# Editing an antibody Fv against a Chloroflexota LigA domain protein

The target is a Chloroflexota protein containing an extradiol ring-cleavage dioxygenase LigAB LigA subunit domain. The site is mostly helical, with hydrophobic side chains bordered by charged ones.

Target sequence: MSSLQLNAIATRALLDNQFQAAILNGPRRERLNDFDLSEEEIEAVMSIEAPNVDLFIRRLGHLMTTPHLAA

Starting Fv: VH: QVQLVQSGAEVKKPGASVKVSCKASGYTFTDYLINWVRQATGQGLEWMGGMIVENGETGYAQKFQGRVTMTTNTAISTAYMELSSLRSEDTAVYYCVRQPNIFLPEDFGVALDPWGQGTLVTVSS VL: QSVLTQPPSASGTPGQRVTISCSGSSSNIGAFGVSWYQQLPGTAPKLLIYSNNKRPSGVPDRFSGSKSGTSASLAIGGLQSEDEADYYCAAADSSSNTLGVFGGGTRLTVL

Predicted structure:
């Protein structure tokens, strides 16, 4: 279950400019390790392509509507 | 039973600082953000900044950058806002307010609930 | 001025339906959910609507919200004298990294 963690990622991306830059254009995987995510969830977030925080947050939200990836 | 209780009214001179406290009860303090919003007499609401209580990270409105500091003492479930270099236009009611993380998916927004009762800060010479 | 634009006042008589508009941009209302707050005279604001159209427990269903594009609307049906208050819209804003930009507020007068 990662909805709480995905909500936290979105909130921090909006509030914290340094985190936002790392998520959009920098070492995204390193920053994602701060959250309690499975490797499958990390890879799903790593696959997001977004030119700005608005689209990143929207596409992050689409992960919550996708059937759960863990068995 | 979720409640935010703020410290009492303050009267300050220009150039001074004020520190307002906000004690939370009835919920897990570290699971939510705390925001500070002020309202000058007869005016609208103005967001000052917010804090991710879990890790202490803050974001301040540009207008207050350099004058405001938001902190917490998680052991007593209390948030603080300190505003320095006070001027008469800082006379306002200051509110603390709880916020969950941004709601996902199609609920990409914030909900500010509950609000503290407000703390009047009067800046006069 | 405020990033979110509301009419400064609105009025209606008991039993009527009143709407209050809130106009923003692609970086706030266009990207994030809208919330609405009621502030009775001398009190702290109270959450009425979140995520565009959802009511927290205890808010009557005569309050409803909607959003289209970069604009939002609060509707108050069956207007009552106790609805006389100030109403504020709010949204996050990605262009300023702000968790809550507020509208300027609308003072609703009943009768």
């Amino acid at each position: 279950m990662s909805s709480l963690q995905l909500n936290a990622i979105a909130t921090r991306a909006l509030l914290d400019n340094q985190f936002q830059a790392a998520i959009l254009n920098g070492p995204r995987r390193e920053r994602l390790n701060d959250f309690d995510l499975s490797e499958e969830e990390i890879e799903a977030v790593m696959s997001i392509e977004a030119p700005n925080v608005d689209l990143f947050i929207r596409r992050l939200g689409h992960l919550m509507t996708t059937p759960h990836l863990a068995a | 039973q979720v409640q935010l209780v703020q410290s009492g009214a303050e009267v300050k001179k220009p150039g001074a600082s004020v520190k307002v406290s906000c004690k939370a009860s009835g919920y897990t303090f570290t699971d939510y953000l705390i925001n500070w919003v002020r309202q000058a007499t007869g005016q609208g609401l103005e967001w000052m900044g917010g804090m991710i209580v879990e890790n202490g990270e803050t974001g301040y409105a540009q207008k207050f950058q350099g004058r405001v500091t938001m902190t917490t003492n998680t052991a007593i479930s209390t948030a603080y806002m300190e505003l320095s270099s006070l001027r008469s236009e800082d006379t306002a009611v200051y509110y603390c307010v709880r916020q969950p993380n941004i709601f996902l998916p199609e609920d990409f927004g914030v909900a500010l609930d509950p609000w503290g009762q407000g703390t009047l800060v009067t800046v006069s010479s | 001025q405020s990033v979110l634009t509301q009419p400064p006042s609105a009025s209606g008589t008991p039993g009527q339906r009143v709407t209050i508009s809130c106009s923003g941009s692609s970086s706030n209302i266009g990207a994030f959910g809208v919330s609405w707050y009621q502030q009775l005279p001398g009190t702290a604001p109270k959450l009425l609507i979140y995520s565009n159209n959802k009511r927290p427990s205890g808010v009557p269903d005569r309050f409803s919200g909607s959003k289209s594009g970069t604009s939002a609307s609060l509707a108050i049906g069956g207007l009552q004298s106790e609805d006389e208050a100030d109403y504020y819209c709010a949204a996050a804003d990605s262009s300023s990294n702000t968790l809550g930009v507020f509208g300027g507020g609308t003072r609703l007068t009943v009768l």

Binder residues carry HC (heavy chain) or LC (light chain), and unprefixed residues belong to the target. Numbering is sequential along each chain. All structures and outcomes here are model predictions, untested by experiment. Each variant is compared with the parent, the best design so far.

## Variant 1: HC L104M, LC D93N, LC L99M

HC L104 in CDR-H3 grazes G61. In CDR-L3, LC D93 grazes L14 and LC L99 rests against L15. With these edits, the binder likely ranks below the parent. The model cannot place it reliably, so the cause stays open.

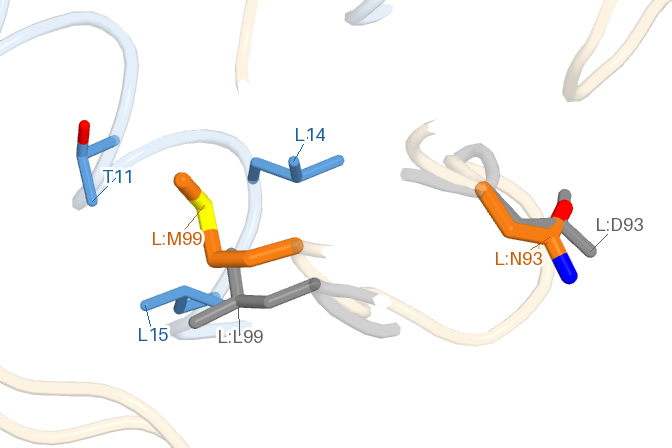
LC L99M and LC D93N near T11, L14 and L15, with old side chains gray, new ones orange and target residues blue. Throughout, dashed lines are the polar contacts of just the one model drawn; the discussion ignores those that don't recur across predictions.

## Variant 2: HC N101R, HC L104N, HC F108Y

These CDR-H3 positions make light contact: HC N101 with L4 and N7, HC L104 with G61, and HC F108 with I57. Following the edits, the complex is predicted to be less stable. No dependable pose emerges to explain why.

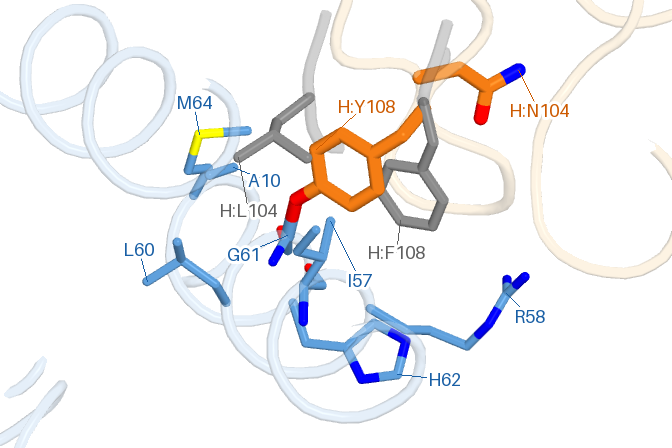
HC F108Y and HC L104N near A10, I57, G61 and M64.

## Variant 3: HC L104Y

Tyrosine replaces the CDR-H3 leucine that grazes G61. The prediction classifies this edit as strongly affinity-enhancing, and it is carried forward.

The tyrosine itself holds no lasting contact. However, HC F103 now packs against M64, and the backbones of HC F103 and HC E106 hydrogen-bond to S3 and R58, respectively. The benefit probably comes through loop shape.

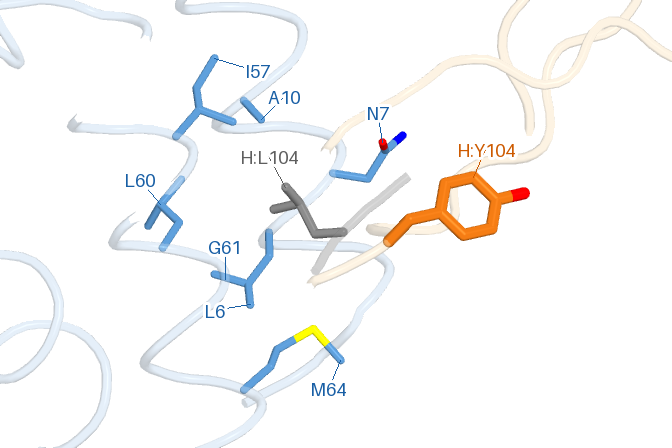
HC L104Y near L60, G61 and M64.

## Variant 4: HC F108V

In the new parent, HC F108 in CDR-H3 lies against A10 and I57. The binder carrying valine here is predicted to fall far short of the parent.

Valine keeps only I57. The HC I102 backbone gains a hydrogen bond to N7, but HC N101 loses L4 and N7, and HC F103 loses its S3 bond. In this parent, the ring may brace the loop.

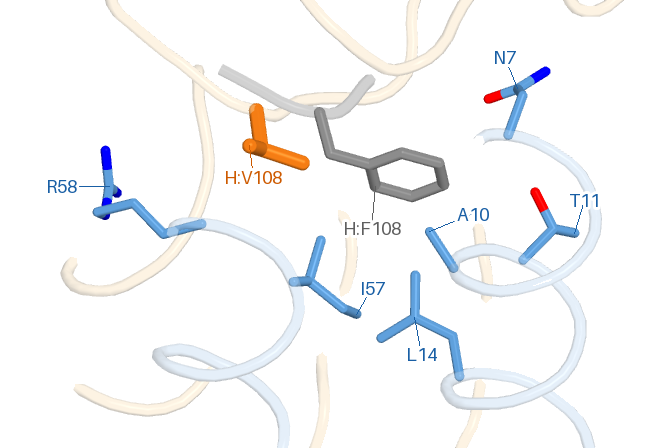
HC F108V near A10, I57 and R58.

## Variant 5: HC I102F

HC I102 in CDR-H3 brushes S3 and N7. With phenylalanine here, the binder likely ranks far below the parent. The ring finds no stable partner, while HC F103 loses S3 and HC P105 loses G61, suggesting that added bulk displaces the loop.

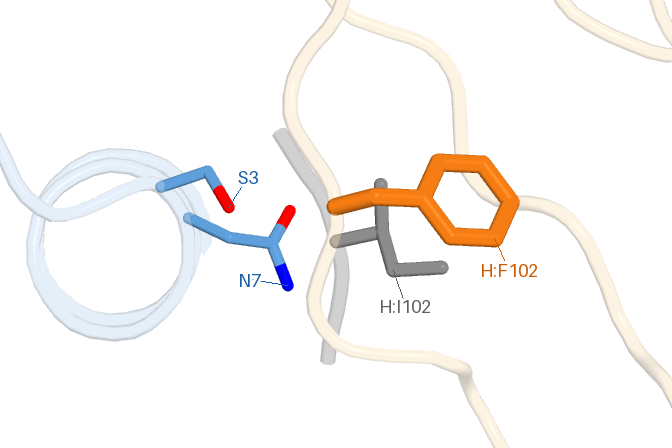
HC I102F near S3 and N7.

## Variant 6: HC E54M, HC P100L, HC F108V

HC E54 in CDR-H2 has no persistent contact. In CDR-H3, HC P100 skims N7 and HC F108 covers A10 and I57. Following these edits, the modelled complex is more stable, and this variant becomes the parent.

HC M54 packs against L4, Q5 and A8, HC L100 still skims N7, and HC V108 keeps I57. HC D31 gains L4. HC N101 trades its earlier contacts for packing against N7 and a hydrogen bond to the S3 backbone, while HC F103 loses its S3 bond. Methionine plausibly suits this largely nonpolar patch better than glutamate, although no variant isolates it. HC F108V is harmful alone, so context appears to matter.

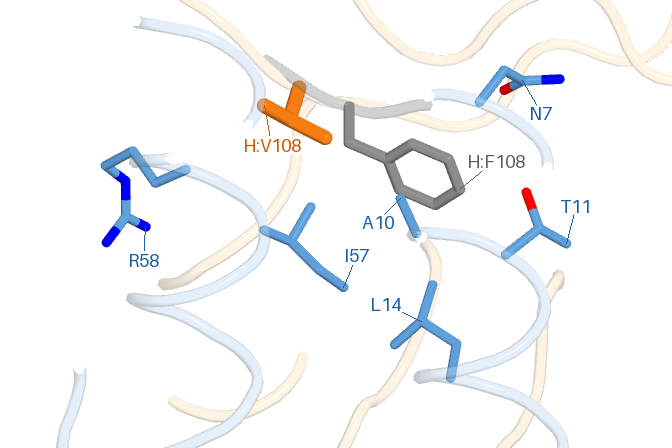
HC F108V near A10, L14 and I57.

## Variant 7: HC I52K, LC A31G, LC L99W

HC I52 in CDR-H2 lies across A8, T11 and R12. LC A31 in CDR-L1 meets D54 and bonds to R58 through its backbone, while LC L99 contacts T11, L14 and L15. The computed classification is strongly affinity-reducing. The pose is uncertain, but charge and bulk may fit poorly in these packed positions.

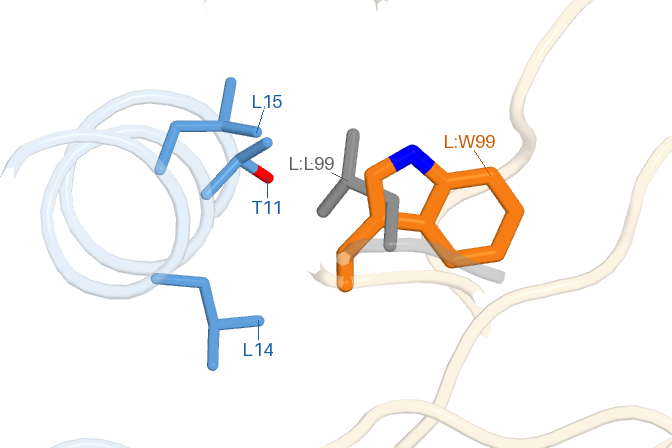
LC L99W, laid onto the parent's pose, near T11, L14 and L15.

## Variant 8: HC I52Y, HC T58R, HC L100F

HC I52 contacts A8, T11 and R12, its CDR-H2 neighbour HC T58 brushes L15, and HC L100 skims N7. This variant is expected to underperform the parent by a wide margin. All three side chains grow, so crowding is possible, but no reliable pose confirms it.

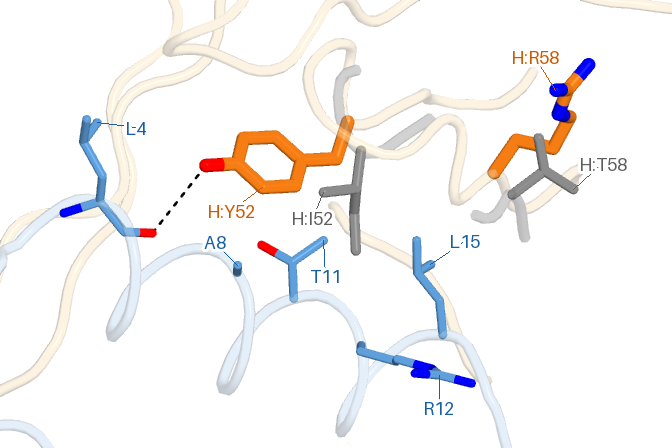
HC I52Y and HC T58R near A8, T11, R12 and L15.

## Variant 9: HC N101W

HC N101 in CDR-H3 hydrogen-bonds to the S3 backbone and leans on N7. With tryptophan here, the binder likely ranks far below the parent.

The ring reaches N7, A10, T11, L14 and I57 and hydrogen-bonds to T11. Yet the S3 bond disappears, HC D31 loses L4, and HC I52 loses R12. The new packing apparently cannot repay what it disrupts.

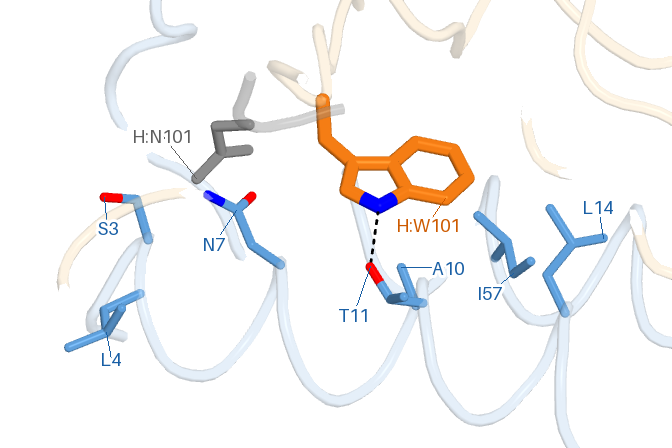
HC N101W near S3, N7, T11 and I57.

## Variant 10: HC M54K, HC N101W, LC N97G

HC M54 covers L4, Q5 and A8, and HC N101 holds S3 and N7. LC N97 in CDR-L3 touches L15 and hydrogen-bonds to N17 and the L14 backbone. Following these edits, the predicted complex is much less stable.

Lysine finds no lasting contact, glycine only brushes L14 and L15, and tryptophan again reaches A10 and I57. HC I102 loses its N7 bond, and HC F103 loses A10 and L60. The tryptophan, harmful alone, may account for much of the decline.

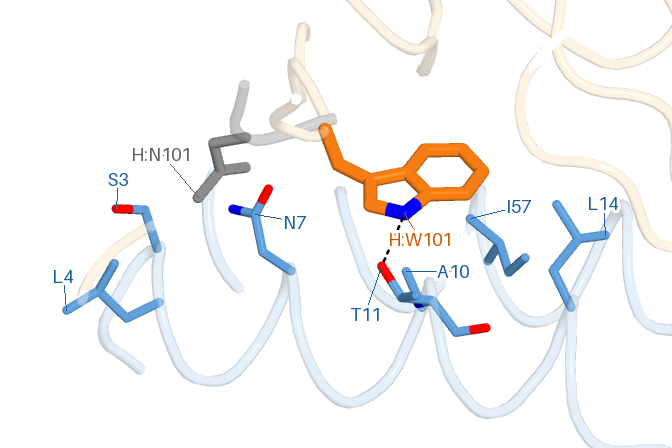
HC N101W near N7, A10, L14 and I57.

## Variant 11: LC N97Q

This edit lengthens the CDR-L3 amide that contacts L14, L15 and N17. It is predicted to be strongly affinity-reducing. Glutamine retains only N17, and HC N101 loses its S3 bond. The extra methylene may push the binder out of register, a cost that a smaller residue need not incur.

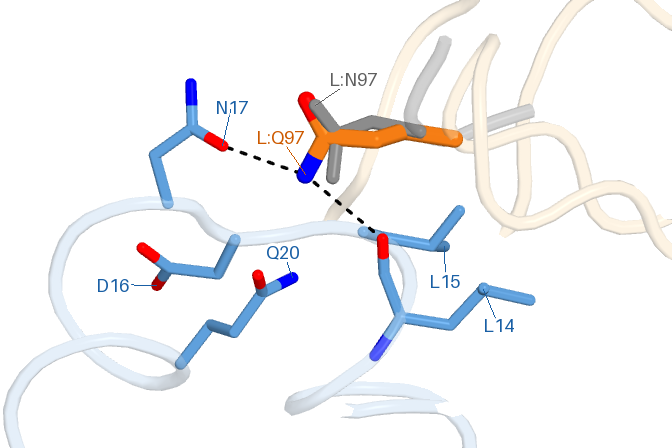
LC N97Q near L14, L15 and N17.

## Variant 12: HC V108Q

HC V108 in CDR-H3 sits against I57. The binder carrying glutamine here greatly underperforms the parent in modelled binding. Glutamine touches I57 and R58, but HC M54 loses Q5, HC N101 its S3 bond, and LC L99 its L14 contact. A longer, polar side chain beside I57 may shift the whole interface.

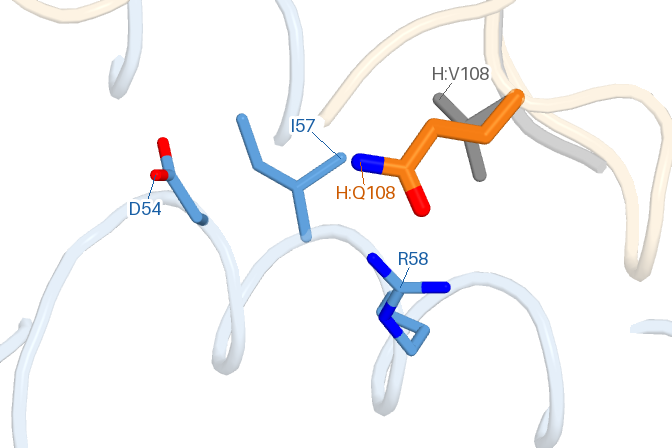
HC V108Q near D54, I57 and R58.

## Variant 13: HC I52L, HC M54N, HC P105V

HC I52 and HC M54 together span L4, Q5, A8, T11 and R12, while HC P105 in CDR-H3 has no regular partner in this parent. With these edits, the binder likely ranks far below the parent.

Leucine misses R12, asparagine only grazes Q5, and valine stays unengaged. HC N101 also loses its S3 bond. Thinner CDR-H2 packing is a plausible cause.

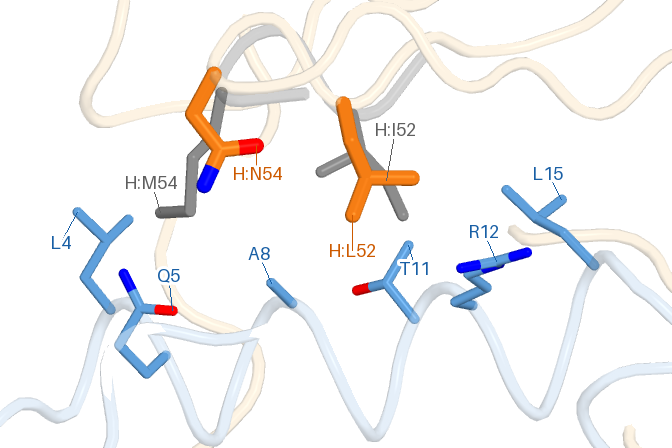
HC I52L and HC M54N near Q5, A8, T11 and R12.

## Variant 14: HC M54A, LC A31L, LC F32M

HC M54 covers L4, Q5 and A8. In CDR-L1, LC A31 engages D54 and R58, and LC F32 bridges L14 and I57. Following these edits, the computed complex is far less stable.

Alanine loses hold of the target, leucine keeps D54 without the R58 bond, and methionine keeps only L14. Any of these losses could contribute.

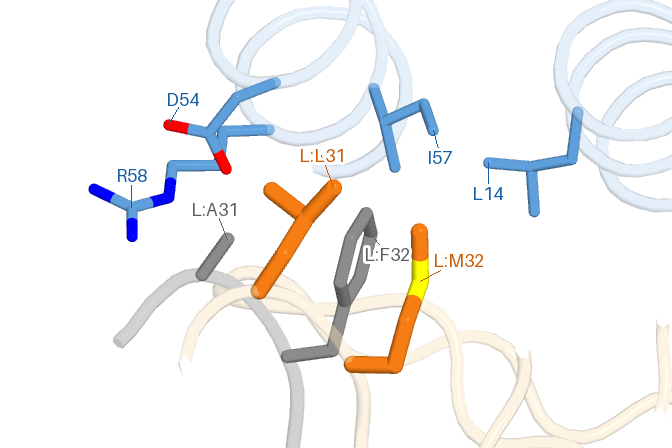
LC F32M and LC A31L near L14, D54, I57 and R58.

## Variant 15: HC Y104L, HC E106G, LC N97G

HC Y104 and HC E106 in CDR-H3 have no sustained contact in this parent, whereas LC N97 engages L14, L15 and N17. The predicted classification is affinity-enhancing, and all three edits are carried forward.

Neither new HC residue engages the target, LC G97 only brushes L14 and L15, and HC V108 loses I57. These contacts do not explain the gain, though the glycines might let both loops settle with less strain.

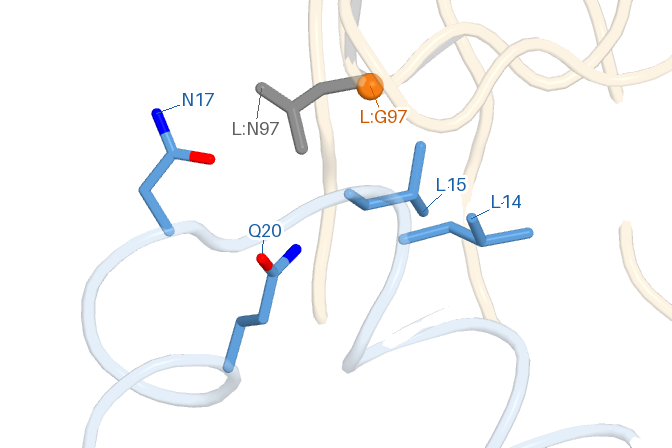
LC N97G near L14, L15 and N17.

## Variant 16: HC I52V, HC L100P, LC S94D

HC I52 spans A8, T11 and R12, HC L100 skims N7, and LC S94 in CDR-L3 hydrogen-bonds to D54. The binder carrying these edits is predicted to bind far more weakly than the parent. Its placement is unresolved, but repulsion between the new aspartate and D54 is one possible cause.

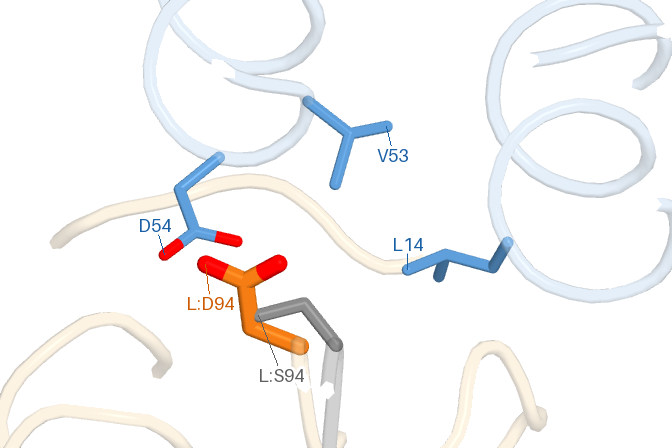
LC S94D, laid onto the parent's pose, near L14, V53 and D54.

## The resulting design

Variant 15 is the best overall and is predicted to bind far better than the start. It carries HC E54M, HC P100L, HC E106G, HC F108V and LC N97G, with HC L104 restored.

Final Fv: VH: QVQLVQSGAEVKKPGASVKVSCKASGYTFTDYLINWVRQATGQGLEWMGGMIVMNGETGYAQKFQGRVTMTTNTAISTAYMELSSLRSEDTAVYYCVRQLNIFLPGDVGVALDPWGQGTLVTVSS VL: QSVLTQPPSASGTPGQRVTISCSGSSSNIGAFGVSWYQQLPGTAPKLLIYSNNKRPSGVPDRFSGSKSGTSASLAIGGLQSEDEADYYCAAADSSSGTLGVFGGGTRLTVL

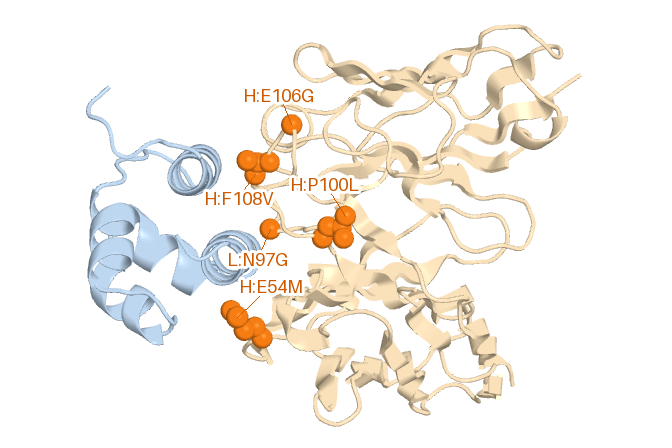
The whole final complex, with the target pale blue, the binder pale orange and side chains that differ from the start as orange spheres.

## What this target wants from a binder

The predictions favor a hydrophobic centre. The aromatic HC F103 lies against L6, N7, A10, I57, L60, G61 and M64, while LC F32 bridges L14 and I57. Medium-sized nonpolar side chains line the first helix: HC M54 at Q5, HC I52 at A8, T11 and R12, HC L33 at T11, and LC L99 at L14 and L15.

Around this centre, they favor compact hydrogen-bonding residues, with HC N101 at S3 and LC S94 at D54, and the small LC A31, whose backbone bonds to R58. Acidic residues complement the arginines: HC E57 forms a salt bridge with R12, and HC D107 with R58.

The single edits argue against large aromatics in place of HC N101 or HC I102, and against glutamine in place of LC N97 or HC V108. Replacing HC I52 or HC M54 also looks unfavorable, though that evidence comes only from combined edits. HC F108V and LC N97G each appear in both gains and losses, so the predictions support them only alongside suitable partner edits.